# Substitutions in a minibinder against a Frankia NlpC/P60 protein

A phenylalanine, set in a loop just ahead of an alanine-rich helix, marks the binding site on this NlpC/P60 domain-containing protein from Frankia. The binder is an 87-residue miniprotein that meets the site with its β-strands.

Target sequence: MRKFREPDYGENGFDCSGLTRAAYAAAGITIPRVAQDQFDAGPRLSPGTPLEIGDLVFYGTSEFDITHVGIYIGSGNMVNAPRRGAPVRTETYVRSSYRGATRPAA

Starting binder: MSSSKRILGVLAFAYEDKDGNPVNELYAIVYDEKTGEYKIVMARGKYSSKRSSASKRILIYGYPVKDEEEAEEIFKEIEEEFEELLQ

Computed backbone of the complex, before any changes:
């Protein structure tokens, strides 16, 4: 693992959808850059479908105004970059602004 | 379903580099259903005073592993390393 922690870092950080796009690019899957476009690209999970690790979880004022996205990591939690310049953090995926989830890859 | 690649685990950390720059770092276990191969991949983004040009400065590095058990062991090592270094 130590070779994964090279001291020479890139200068660009993640915003919320940049983090999700980077994670999926590492898996060989291209998703859109902007959170709304990621949500619209789907595939949307039906209500009641259990989340799986890697699912994208979306937030906003409506399905047409998606403002944030995170990556589900199991046990009711997601990882997310709240905004460019803010630390990535793990927190509950459950919020009142939750609008649904997608499972890119198929 | 037809997806060839799946994310099986994710770790993410926030810290400062030696120069005090904020860094976000993500690790993922990736399984390729078509080849049966597992990888651990790392994506690292560093914040600086420069304006964002995300596609130029995000590092993505992949390391093949034998199986899911080895991937989980390495994930545990990564967690322990960060727990010790990022108190």
């Amino acid at each position: 693992m130590r070779k994964f922690r090279e001291p020479d870092y890139g200068e660009n950080g993640f915003d919320c959808s940049g983090l999700t796009r980077a994670a999926y690019a590492a898996a060989g899957i291209t998703i859109p850059r902007v959170a709304q476009d990621q949500f619209d690209a789907g595939p949307r999970l039906s209500p009641g479908t259990p989340l799986e690790i890697g699912d994208l979880v979306f937030y906003g004022t409506s399905e047409f105004d998606i403002t944030h996205v995170g990556i589900y990591i199991g046990s009711g939690n997601m990882v997310n970059a709240p905004r460019r310049g803010a630390p990535v953090r793990t927190e509950t995926y459950v919020r009142s602004s939750y609008r649904g989830a997608t499972r890119p890859a198929a | 379903m037809s997806s060839s690649k799946r994310i099986l685990g994710v770790l993410a950390f926030a810290y400062e580099d030696k120069d005090g720059n904020p860094v976000n770092e993500l690790y993922a276990i990736v399984y390729d259903e078509k080849t049966g191969e597992y990888k651990i991949v790392m994506a690292r983004g560093k914040y600086s005073s420069k304006r964002s040009s995300a596609s130029k400065r995000i590092l993505i590095y992949g390391y093949p592993v034998k199986d899911e058990e080895e991937a989980e062991e390495i994930f545990k090592e990564i967690e322990e390393e960060f727990e010790e270094l990022l108190q």

All structures and binding effects described here are computed, and experiments would be needed to confirm them. Each candidate is made from the baseline, the best design so far, and compared with it.

## S3D

With S3D, in the binder's N-terminal loop, predicted binding is weaker. Ser3 rests against target Ala105, whereas the aspartate variant cannot be placed reliably on the target. A charge may be unwelcome beside that small nonpolar residue. The starting design remains the baseline.

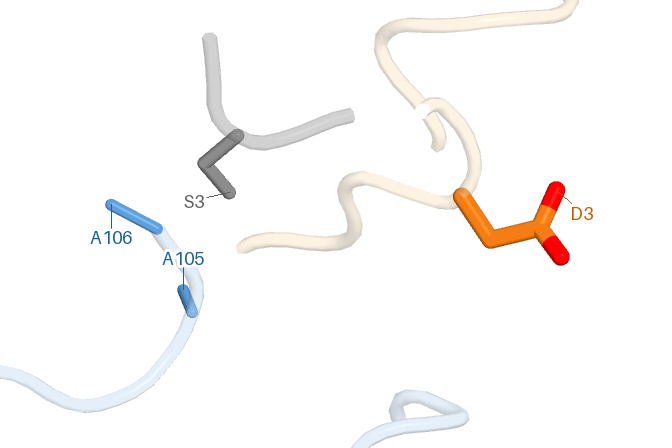
S3D laid onto the earlier pose, with the old side chain in gray, the new one in orange and target Ala105 and Ala106 in blue. Here and below, any dashes link polar atoms that lie close in one sampled model; the text counts only contacts that most of the models share.

## V10I and K56D

This candidate combines V10I in the first strand with K56D in a loop, and it is predicted to bind more tightly. Val10 touches target Ile73, and the longer isoleucine reaches Ile71 as well. Lys56 only grazes target Asn12, while Asp56 forms salt bridges with target Arg21 and Arg33. The pose also shifts. Fuller hydrophobic packing and charge pairing could both contribute, and their shares cannot be separated. Both substitutions are carried forward.

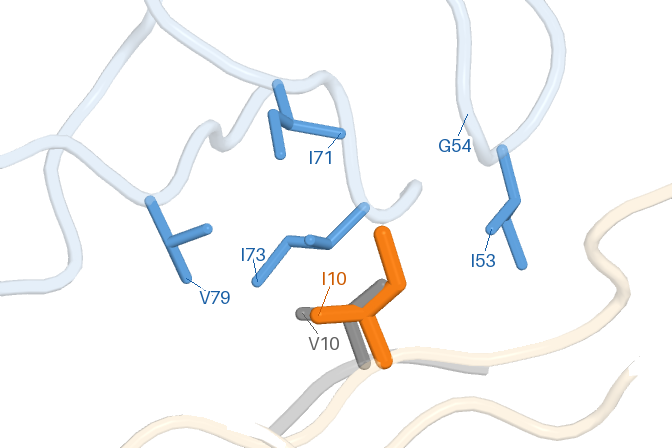
V10I with target Ile53, Gly54, Ile71, Ile73 and Val79.

## K46Q

K46Q, in the third strand, leaves predicted binding about the same. Lys46 makes a backbone-to-backbone hydrogen bond with target Gly13, which Gln46 merely brushes. Neither the positive charge nor that bond appears essential here. The baseline keeps lysine.

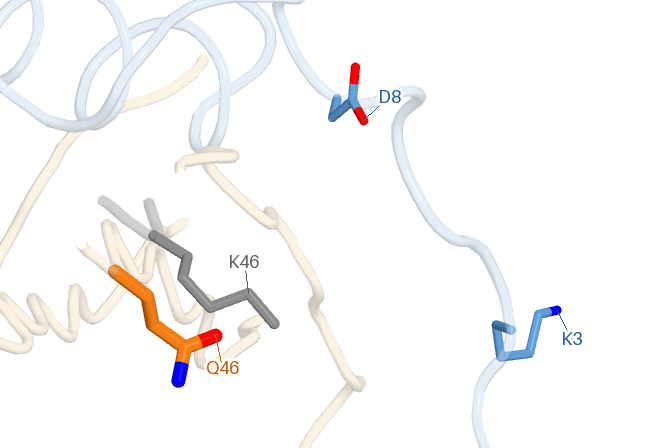
K46Q with target Lys3 and Asp8.

## A14N

In the first strand, A14N is expected to reduce affinity. Ala14 lies against target Pro87, and asparagine adds contact with Val88. Elsewhere, however, binder Ile10 loses target Ile73, binder Ala12 loses target Val79, and binder Asn24 loses its hydrogen bond to the target's Val88 backbone. The larger, polar side chain probably disturbs how the strands sit. Alanine stays.

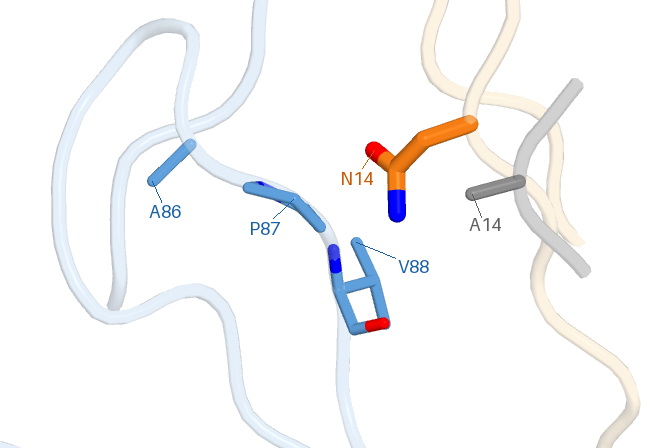
A14N beside target Ala86, Pro87 and Val88.

## R6V

The candidate carrying R6V, also in the first strand, is far less likely to bind, by the model. Arg6 forms a salt bridge with target Glu52, and with valine no dependable pose emerges. A short, uncharged side chain cannot make that pairing, which may help orient the binder. Arginine is retained.

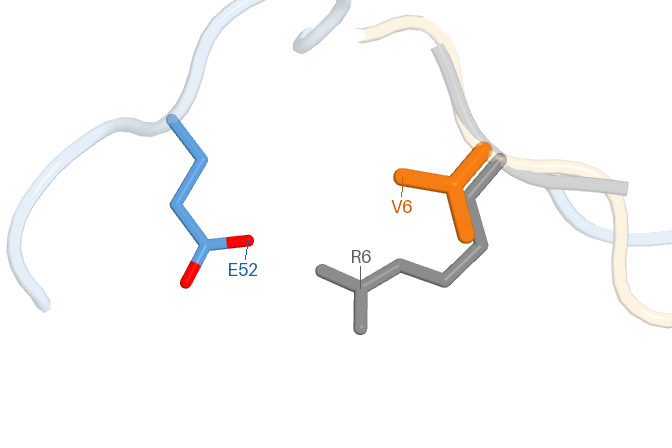
R6V with target Glu52.

## K5F and R6Q

K5F and R6Q change neighbors in the first strand, and predicted binding is much weaker. In the baseline, Lys5 skims target Ala27, Gly28, Ile29 and Ala105, while Arg6 pairs with target Glu52. The variant's placement is uncertain. Glutamine, like valine, lacks arginine's charge, so the missing salt bridge is a plausible cause, although the phenylalanine may also contribute. Neither substitution is kept.

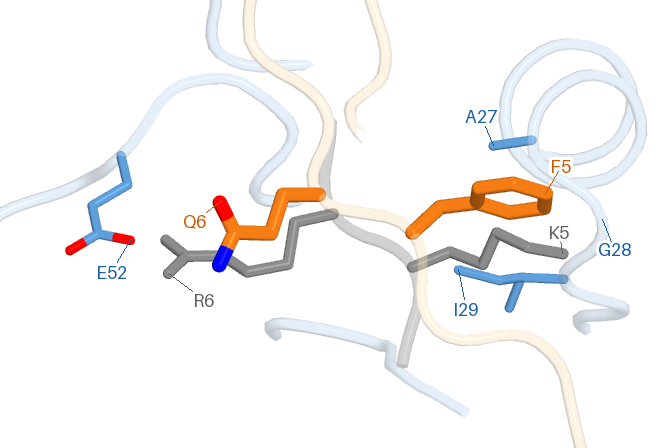
K5F and R6Q with target Ala27, Gly28, Ile29 and Glu52.

## S55P

The loop substitution S55P gives a predicted loss. Ser55 has no consistent contact with the target, and proline only just reaches target Asn12. The pose shifts, and binder Ser52 gains a backbone hydrogen bond to target Arg84. These contacts do not explain the loss, though proline may restrict the loop unfavorably. The baseline is unchanged.

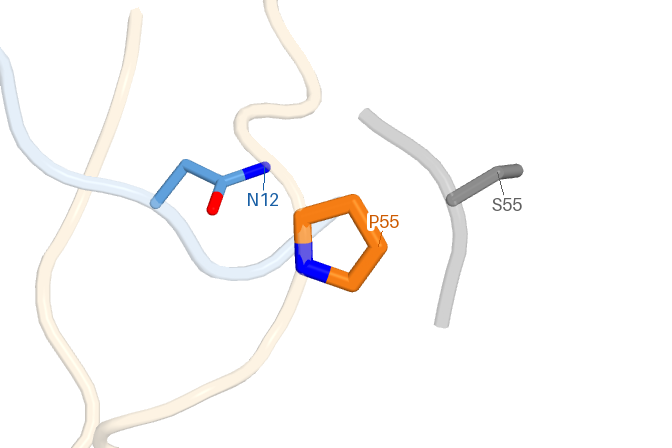
S55P near target Asn12, with the old binder laid onto the new pose.

## K46M

With K46M in the third strand, expected affinity is essentially unchanged. The backbone hydrogen bond to target Gly13 gives way to glancing contact with target Asn12 and Gly13. Since both polar glutamine and nonpolar methionine are tolerated, this position seems undemanding, at least among long side chains. Lys46 stays.

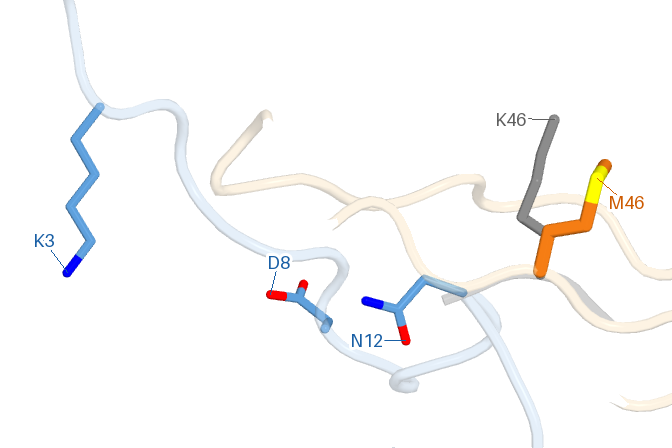
K46M with target Lys3, Asp8 and Asn12.

## L26D

L26D, in the second strand, is predicted to bind far more weakly. Leu26 sits against Leu19 and Ala23 of the target helix, and the aspartate variant finds no convincing pose. Burying a carboxylate on this surface would likely strip away its water without supplying a partner for the charge. The substitution is dropped.

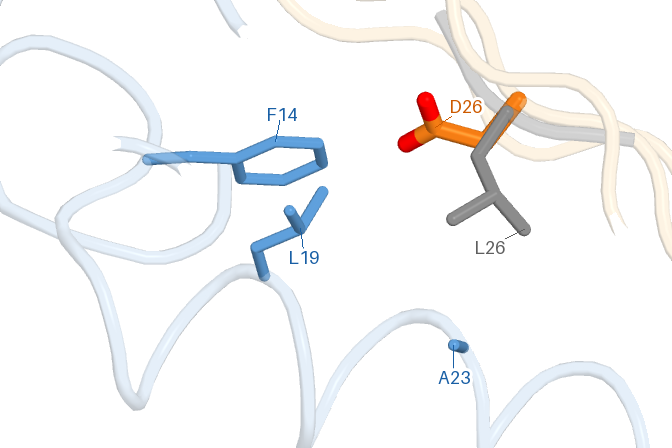
L26D laid onto the earlier pose, with target Phe14, Leu19 and Ala23.

## I7N

Introducing I7N into the first strand produces a large predicted loss. Ile7 nestles against target Tyr24 and Ala27 at the end of the helix, while the variant has no well-defined placement. Asparagine is not much smaller, but its amide needs hydrogen bonds and is probably a poor match for this largely nonpolar patch. Ile7 remains.

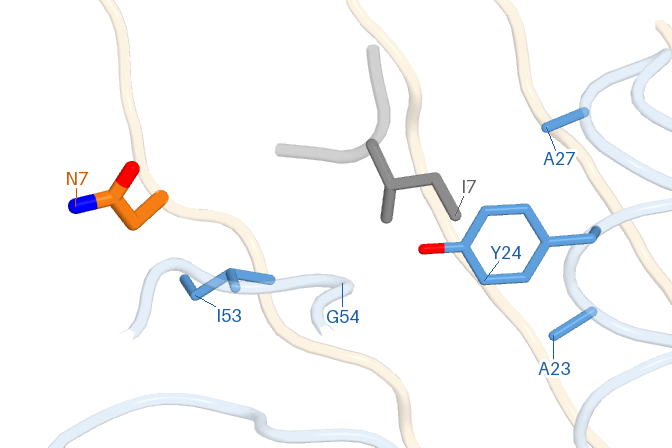
I7N laid onto the earlier pose, with target Ala23, Tyr24, Ala27, Ile53 and Gly54.

## K50L

K50L, in a loop, makes the design less likely to bind, by the model. Neither lysine nor leucine keeps steady contact with the target, so the contacts offer no explanation. The pose shifts, which may point to an indirect effect through the loop. The baseline keeps Lys50.

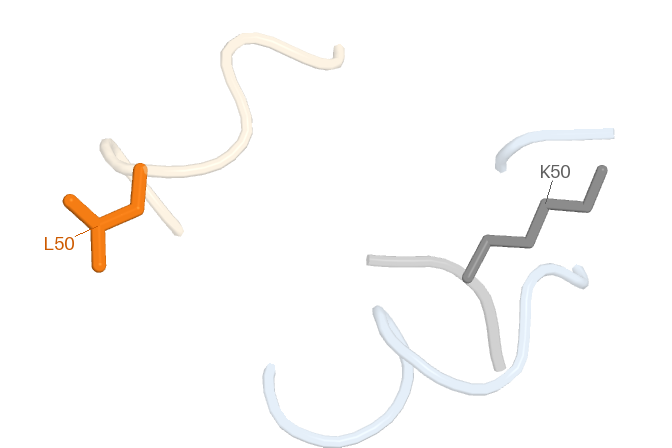
K50L with the old binder laid onto the new pose and no target residue close enough to draw.

## A28L

The second-strand substitution A28L is expected to enhance affinity. Ala28 makes no lasting contact, whereas leucine reaches Ala23 on the target helix. Binder Ile10 also picks up target Ile53, and binder Leu59 meets target Pro7. The small alanines of the helix plausibly leave space that a longer hydrophobic side chain can fill. This candidate becomes the baseline.

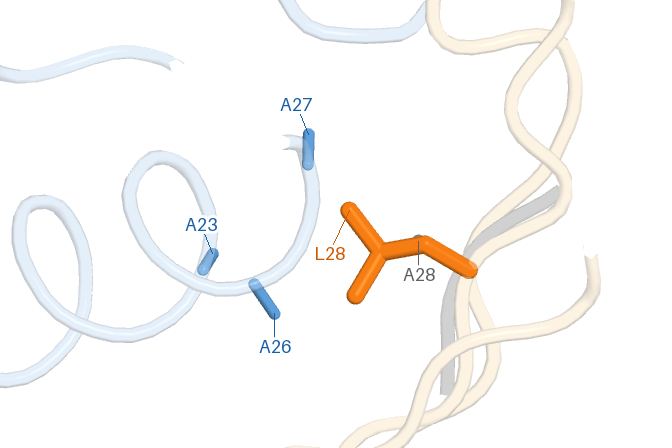
A28L with target Ala23, Ala26 and Ala27.

## L26F and D56L

When L26F in the second strand is paired with D56L in a loop, predicted binding is far weaker. Phe26 keeps leucine's contacts with target Leu19 and Ala23 and adds Phe14 and Ala22. Asp56, though near the like charge of target Glu11, has a salt bridge with target Arg33, which Leu56 exchanges for contact with target Phe14.

The pose shifts, separating binder Ala12 from target Val88. Hydrogen bonds from binder Asn24 and Lys46 to the target backbone, at Ala86 and Gly13 respectively, also disappear. The ring may be too bulky, the salt bridge may be missed, or both. Neither substitution is carried forward.

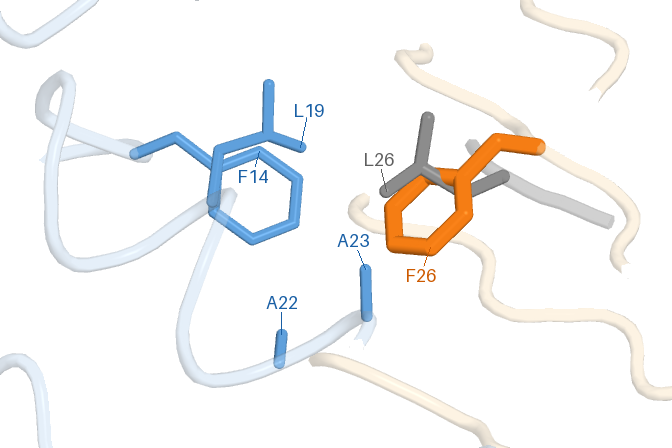
L26F with target Phe14, Leu19, Ala22 and Ala23.

## K5R

K5R preserves a positive charge in the first strand and makes little difference to predicted binding. Lys5 leans on target Ile29, while arginine instead hydrogen bonds to the backbone of target Gly28. Binder Phe82 gains contact with the target's own Arg5, but binder Tyr47 and Leu59 lose target Asn12 and Pro7, respectively. These changes may roughly cancel. Lysine is retained.

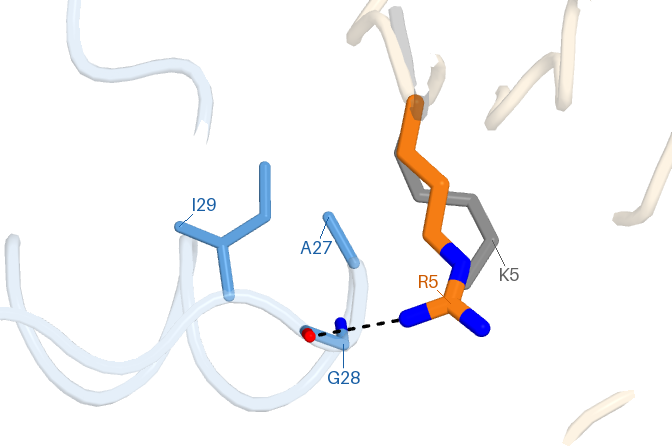
K5R beside target Ala27, Gly28 and Ile29.

## L26I

L26I, in the second strand, is predicted to bind much more tightly. Isoleucine touches the same target residues as leucine, Leu19 and Ala23, but the pose shifts. Binder Ser3 gains contact with target Ala105, and binder Ser48 makes a backbone hydrogen bond to target Asn12. Binder Ile58 moves from target Ala22 to Gly13, while binder Ala12 and Leu59 lose target Val88 and Pro7, respectively.

Isoleucine branches closer to the backbone and favors β-strands, so it may seat the sheet better without the charge of aspartate or the bulk of phenylalanine. The local contacts alone do not account for the size of the predicted gain. L26I joins the baseline.

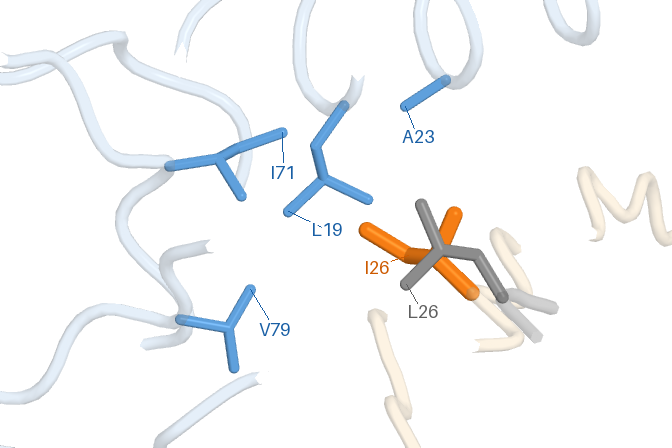
L26I with target Leu19, Ala23, Ile71 and Val79.

## P22L and A43V

Together, P22L in the second strand and A43V in the third leave expected affinity about level. Pro22 lightly touches target Gly85, whereas leucine lies along Gly85, Ala86 and Pro87. Val43 keeps alanine's contact with target Ala22 and adds Phe14. Binder Ile7 gains target Ala27, but binder Ile26 and Ile58 lose target Ala23 and Gly13, respectively. The added packing seems to be offset elsewhere, and neither substitution is adopted.

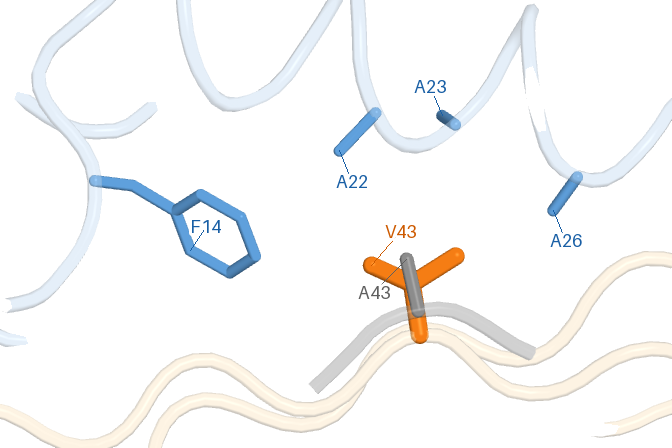
A43V with target Phe14, Ala22, Ala23 and Ala26.

## The design with V10I, L26I, A28L and K56D

The best design overall carries V10I, L26I, A28L and K56D. Its predicted binding is far stronger than that of the starting binder, and its interface is modelled with confidence.

Final binder: MSSSKRILGILAFAYEDKDGNPVNEIYLIVYDEKTGEYKIVMARGKYSSKRSSASDRILIYGYPVKDEEEAEEIFKEIEEEFEELLQ

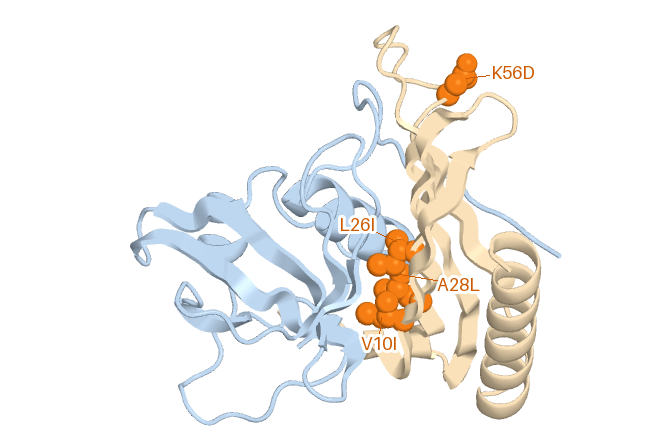
The whole final complex, with the target in pale blue, the binder in pale orange and the side chains that differ from the start as orange spheres.

## What the target wants from a binder

The predictions favor a sheet that presents aliphatic side chains to the target helix and the adjoining strands. On the binder, that means isoleucine at position 26 against target Leu19 and Ala23, leucine at 28 against target Ala23, and isoleucine at 7 against target Tyr24. Isoleucine at 10, facing target Ile53, Ile71 and Ile73, is favored together with aspartate at 56. Neither is tested alone, and the Asp56 salt bridges are not among the final design's main contacts.

Around this core, the predictions favor a small residue at binder position 14, beside target Pro87, and arginine at 6, possibly for the pairing with target Glu52 seen in an earlier baseline. Binder Asn24, which is never varied, touches target Phe14 and hydrogen bonds to the target backbone at Ala86 and Val88. Binder position 46 tolerates other long side chains, and position 5 accepts arginine.

The changes to avoid, by the model, are polar or charged residues at binder positions 7 and 26, removal of the charge at 6, aspartate at 3, asparagine at 14, and L26F combined with D56L. Loop positions with no steady target contact can still matter, as K50L and S55P show. Extra contact at one position does not ensure a predicted gain, and it appears to help only when the rest of the sheet stays well seated.